The binding site on the Planctomycetota transcriptional regulator PerR poses a problem of mixed chemistry. Arginines and aspartates share a largely helical surface with small polar groups and an exposed phenylalanine, so a partner must accommodate both charges while covering nonpolar surface. A 92-residue minibinder was varied against this site, each design being made from and compared with the best so far, the incumbent. All structures were predicted, and every outcome was computed from the modelled interface rather than measured.

Target sequence: MNKKTQKVKVDEIAEIRELLREYGVRATPARITVMQELRAANSPLSHSDLAEKLVPLGFDRATVFRNLNDLADAELISRAELGDHVWRFEAFDPDRPAGEKHPHFVCEACGNITCMEKLEFTPVSKRMTRAIGHITEILIKGLCNDCKAAGAV

Starting binder sequence: MSEIERKRNEIIKLMKEIAKEYGVKIKVKIYKSDEGYLVIFKSKKHDLDVFVDDKHKRFNISTEDEKISKVFPLEITEELREFLKEVVKYYL

Predicted structure:
Amino acid sequence: MNKKTQKVKVDEIAEIRELLREYGVRATPARITVMQELRAANSPLSHSDLAEKLVPLGFDRATVFRNLNDLADAELISRAELGDHVWRFEAFDPDRPAGEKHPHFVCEACGNITCMEKLEFTPVSKRMTRAIGHITEILIKGLCNDCKAAGAV
Amino acid sequence: MSEIERKRNEIIKLMKEIAKEYGVKIKVKIYKSDEGYLVIFKSKKHDLDVFVDDKHKRFNISTEDEKISKVFPLEITEELREFLKEVVKYYL
Repeated sequence: MNKKTQKVKVDEIAEIRELLREYGVRATPARITVMQELRAANSPLSHSDLAEKLVPLGFDRATVFRNLNDLADAELISRAELGDHVWRFEAFDPDRPAGEKHPHFVCEACGNITCMEKLEFTPVSKRMTRAIGHITEILIKGLCNDCKAAGAV
Repeated sequence: MSEIERKRNEIIKLMKEIAKEYGVKIKVKIYKSDEGYLVIFKSKKHDLDVFVDDKHKRFNISTEDEKISKVFPLEITEELREFLKEVVKYYL
């Protein structure tokens, strides 16, 4: 383990502890660990995804899911259902306005989710979407390259 | 109603009966996950978390402070009833 990795990990724990304090949420080991895993993730995670990572560390499945929902209720993380009736959780994007979610791609064959953080609307499209109302989520569905290459329909 | 939803409702009904028996006020909060349902029984002293696990076919039961934790088969057994009574009576 190099010094940079160790320092970043320590700084992150302190940052998370302060963030939890600011929102009036007690900083428990389970909550800190959940926040770390969500920040490290490349896509929104389900309860099952997080349990597979945290249960081997000694946390039980109820505690993991309880903390996910407590953190989401406190608006410390995003909670979303992405079209498959499965709730998923994601750290907020620091580069977006508070509470704004970036678009996601969902593969209809394998269910894999890709964050589309840099997807932008053209000015014309932005005006059209603003005229619709308050958009809470944008989902793009299709076949990922791996599933398309495997012949999935 | 799915089988897992029936099991969720069965344990909620059981907890409400036990809480009434011992005069303990509870409020129920339910969250759906991809593995089943989390049922939180909120009480004055502590909360009791019951994860109704469809994936592993079990009840994972723990208090919010993680000091009490136990796993049971996904059925209402006498062992489960006695455990819940003790938790409600002495911890909630």

## Design 1: position 51

The edit F to L at position 51, in the binder's third strand, gave a predicted gain and was kept. Leucine retained the packing against target H47 and A62 and added R61, while binder S62 and E66 gained contacts with target D60. The smaller side chain may have let the surrounding interface settle differently.

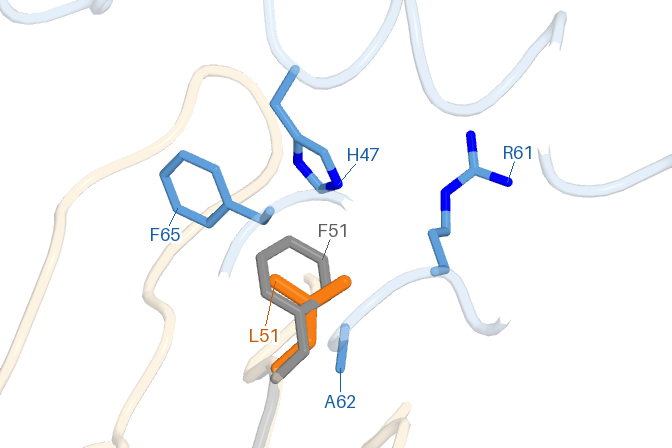
F to L at position 51 beside target H47, R61, A62 and F65, with the old side chain gray, the new one orange and target residues blue. Throughout, dashed lines are the polar contacts of just the one model drawn; only those that persist from model to model count as bonds in the text.

## Design 2: position 34

Changing D to F at position 34 caused a large predicted loss. This loop aspartate had hydrogen-bonded to target S46 and S48, and the variant could not be placed reliably. A bulky ring unable to form those bonds probably suited this polar spot poorly.

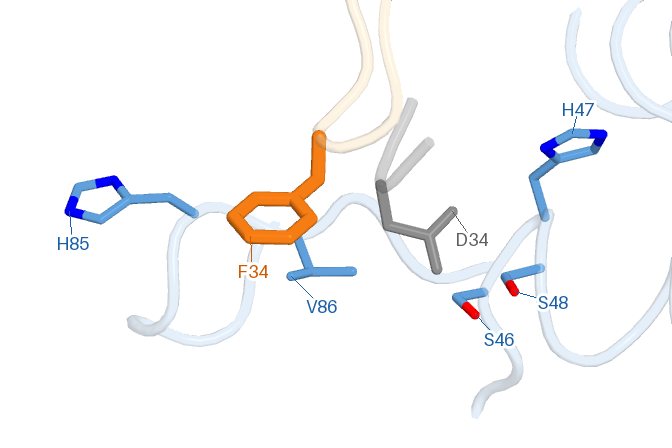
D to F at position 34, with target S46, S48 and V86.

## Design 3: position 49

With D to K at position 49, the design came out far behind in the prediction. The third-strand aspartate had formed a salt bridge with target R66. No dependable binding arrangement remained, plausibly because attraction had become repulsion.

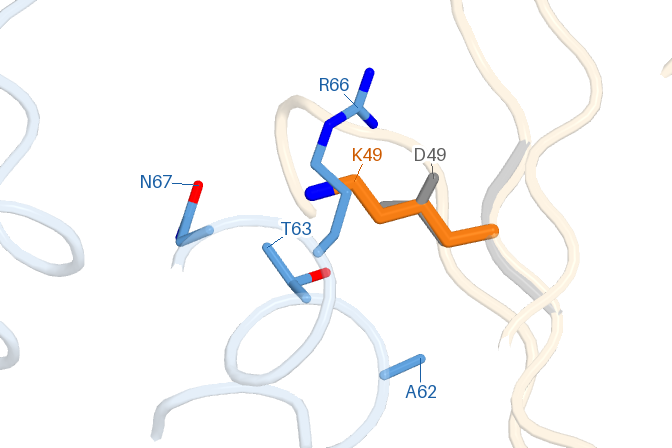
D to K at position 49, superimposed on the earlier design's pose near target T63 and R66.

## Design 4: position 35

The loop edit E to P at position 35 underperformed in silico. Glutamate's hydrogen bond to target S48 and salt bridge with R61 gave way to packing against F65. Neighbouring binder D34 also lost target S46 and V86, suggesting that proline's constrained backbone disturbed the loop.

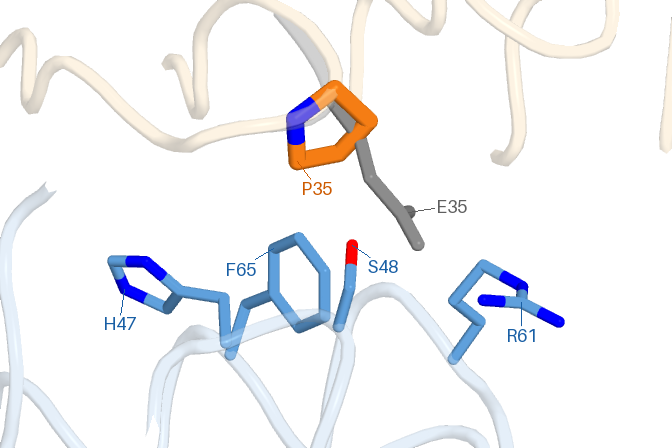
E to P at position 35, with target S48, R61 and F65.

## Design 5: position 40

In the second strand, I to W at position 40 was computed to be unfavorable. Tryptophan lay against target R66, as isoleucine had, and also reached D70. These contacts did not explain the loss.

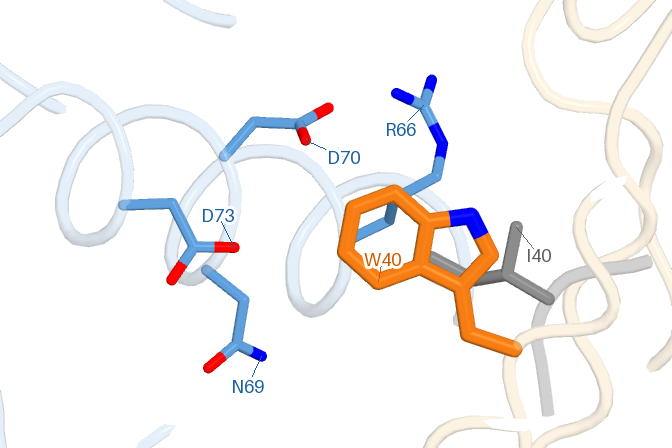
I to W at position 40, near target R66 and D70.

## Design 6: position 33

A large predicted loss followed S to W at position 33. The loop serine had nestled against target H47 and F65, hydrogen-bonding to the histidine. Tryptophan yielded no credible complex, perhaps for lack of room.

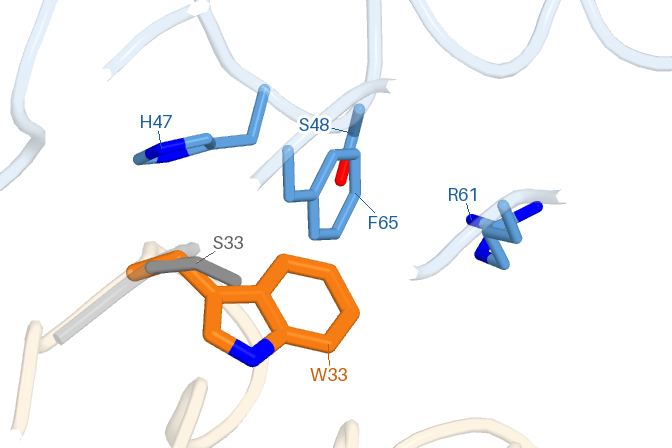
S to W at position 33, beside target H47 and F65.

## Design 7: positions 33, 47 and 49

Combining S to T at position 33 with D to Y at positions 47 and 49 underperformed severely in silico. Both aspartates had paired with target R66, and the variant's placement was uncertain. Removing their charges was a likely cause, though inseparable from the effect of branching at position 33.

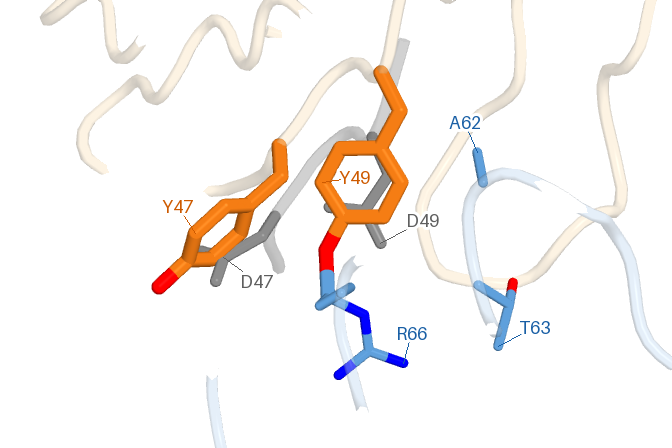
D to Y at positions 47 and 49, with target A62, T63 and R66.

## Design 8: position 33

The edit S to L at position 33 was computed to be strongly unfavorable. Again no reliable complex emerged. Like tryptophan, leucine added bulk and removed the hydroxyl that had bonded to target H47, and either change could have been responsible.

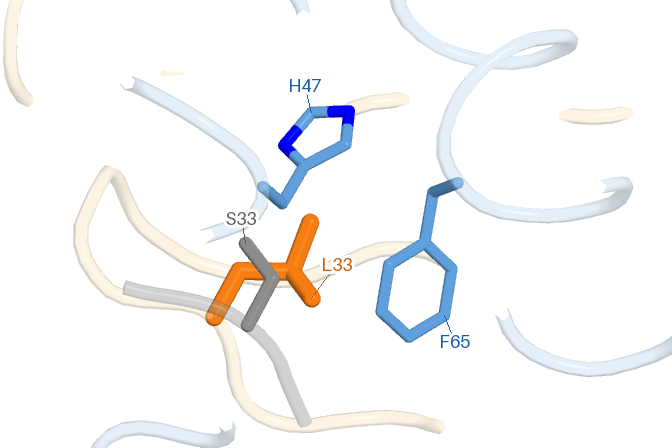
S to L at position 33, beside target H47 and F65.

## Design 9: position 69

In the fifth strand, S to R at position 69 came out ahead in the prediction and joined L51 in the incumbent. Serine had hydrogen-bonded to target D60. Arginine packed against that aspartate, formed a salt bridge with it and reached the backbone of target G58, so both length and charge probably helped.

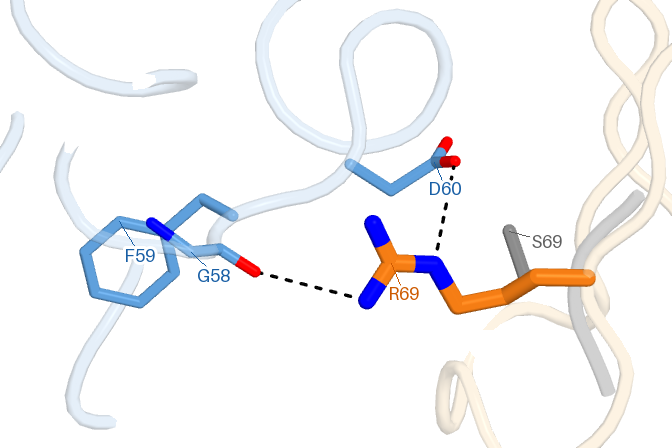
S to R at position 69, with target G58, F59 and D60.

## Design 10: positions 5, 21 and 31

Together, E to K at positions 5 and 21 and Y to S at position 31 left the prediction essentially level and were not kept. The two helix positions had no persistent target contact before or after. In the first strand, tyrosine's packing against target F65 and N69 and its hydrogen bond to D73 were replaced by a hydrogen bond to N69. Binder E35 and L51 now touched F65, possibly compensating.

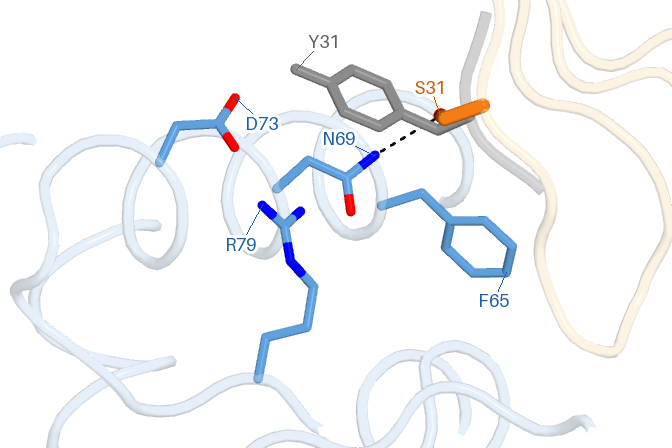
Y to S at position 31, with target F65, N69 and D73.

## Design 11: position 51

The reversal, L to F at position 51, produced a predicted loss. Both residues touched target H47, R61 and A62, so their direct partners did not explain it. The cost may have been indirect, since binder E35 and H56 stopped packing against R61 and binder N60 lost its hydrogen bond to target D60.

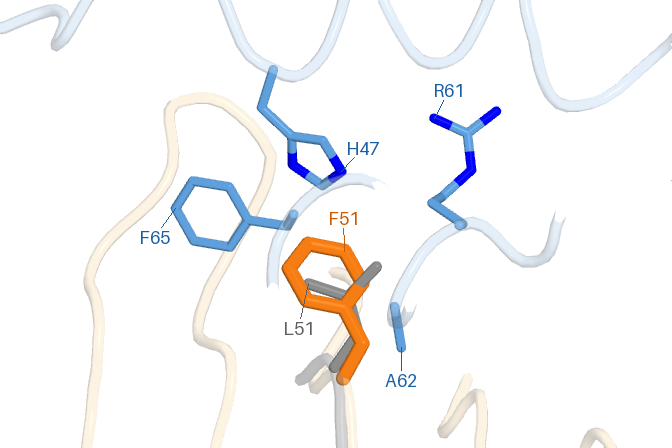
L to F at position 51, near target H47, R61 and A62.

## Design 12: positions 35, 60 and 62

The edits E to V at position 35, N to Y at position 60 and S to T at position 62 were computed to be roughly neutral, and the incumbent stood. Valine exchanged polar bonds to target S48 and R61 for packing against F65. In the fourth strand, tyrosine gave up a hydrogen bond to target D60 and lay against R61, while threonine gained a bond to D60. These exchanges may have cancelled.

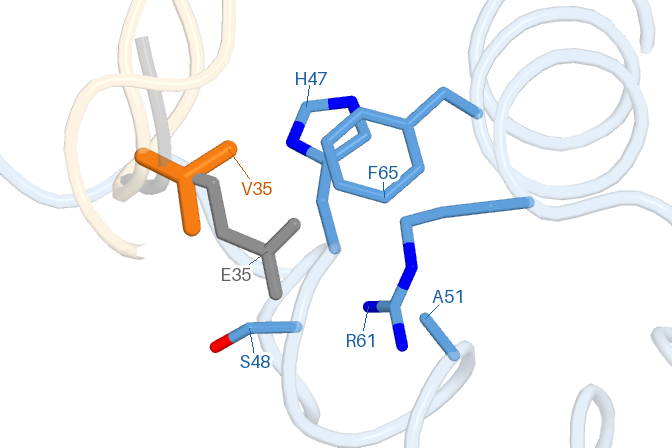
E to V at position 35, with target S48, R61 and F65.

## Design 13: position 40

Changing I to M at position 40 made little difference in silico and was not retained. Methionine covered target R66 as isoleucine had, suggesting that either medium-sized nonpolar chain sufficed.

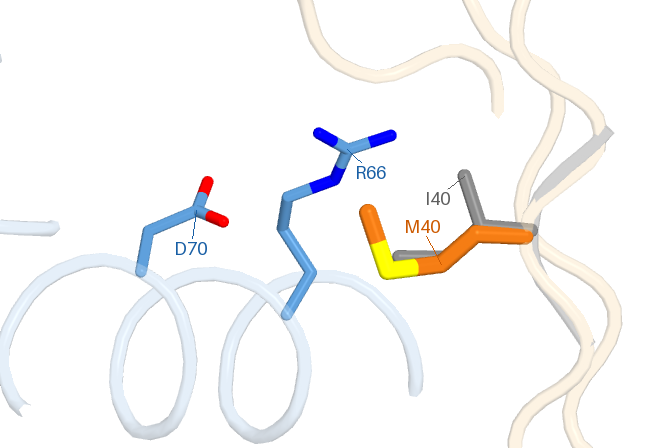
I to M at position 40, near target R66 and D70.

## Design 14: positions 35, 51 and 58

A design with E to L at position 35, L to F at position 51 and R to E at position 58 outperformed the incumbent in silico and replaced it. Leucine packed against target H47 and S48, surrendering the salt bridge with R61, while phenylalanine touched H47 and A62. In the fourth strand, glutamate turned a like-charge encounter with R61 into a salt bridge. That reversal was a plausible contributor, especially as phenylalanine alone had been unfavorable, but the edits at 35 and 58 were never isolated.

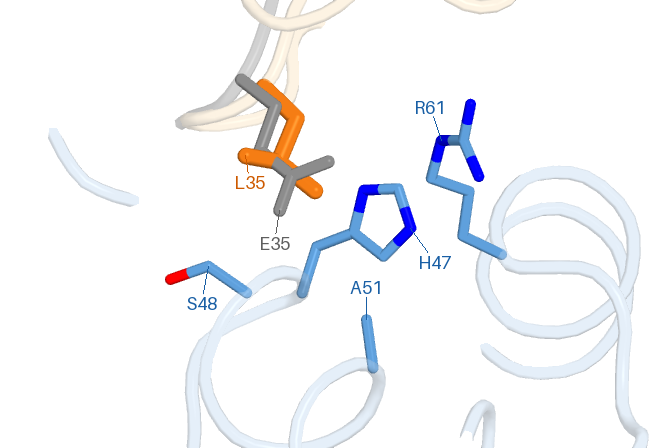
E to L at position 35, with target H47, S48 and R61.

## Design 15: positions 56, 58 and 64

Combining H to D at position 56 with E to W at positions 58 and 64 gave neither a clear predicted gain nor a loss, leaving the incumbent in place. Neither tryptophan engaged the target consistently, although binder E64 had only grazed target R66. The salt bridge to target R61 passed from position 58 to the new loop aspartate, which may have preserved the balance.

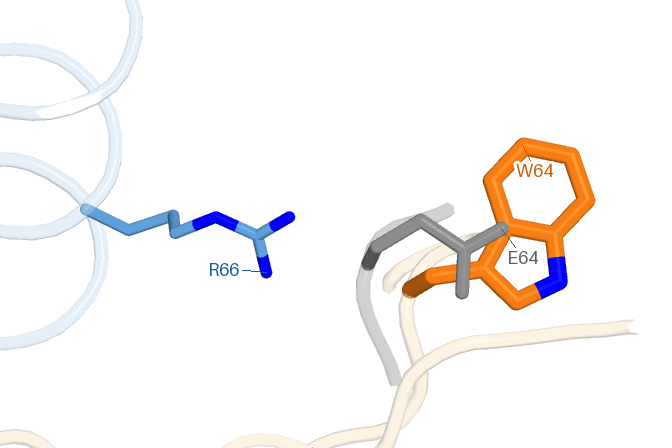
E to W at position 64, with target R66.

## What the predictions favored

Design 14 was the best overall and came out far ahead of the start in the prediction, with a confidently modelled interface. Its net edits were E to L at position 35, R to E at position 58 and S to R at position 69.

Final binder sequence: MSEIERKRNEIIKLMKEIAKEYGVKIKVKIYKSDLGYLVIFKSKKHDLDVFVDDKHKEFNISTEDEKIRKVFPLEITEELREFLKEVVKYYL

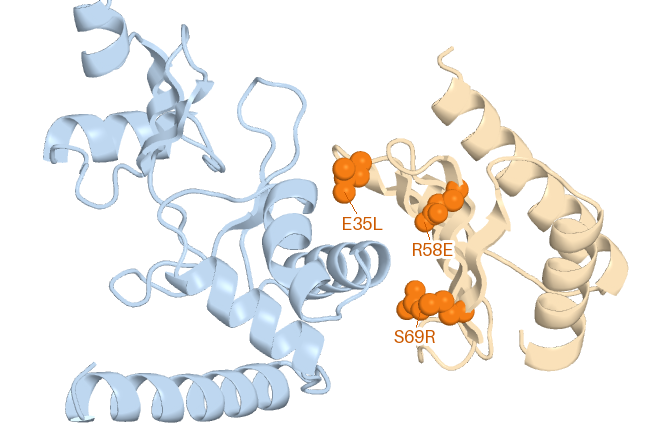
The final complex, with the target pale blue, the binder pale orange and side chains differing from the start as orange spheres.

The predictions favored matching charges locally: aspartates at binder positions 47 and 49 facing target R66, an acidic side chain within reach of target R61, as at 58 or 56, and arginine at 69 facing target D60. They also favored small polar residues, binder S33 and D34, against target S46, H47 and S48.

Around these anchors, moderate nonpolar side chains served for packing, with isoleucine or methionine at 40 and leucine preferred at 51 in direct comparisons, although the best design carried phenylalanine. Positions 31 and 35 tolerated some variation alongside other edits. The predictions disfavored bulky residues at 33 and 34, proline at 35, tryptophan at 40 and lysine in place of the aspartate at 49.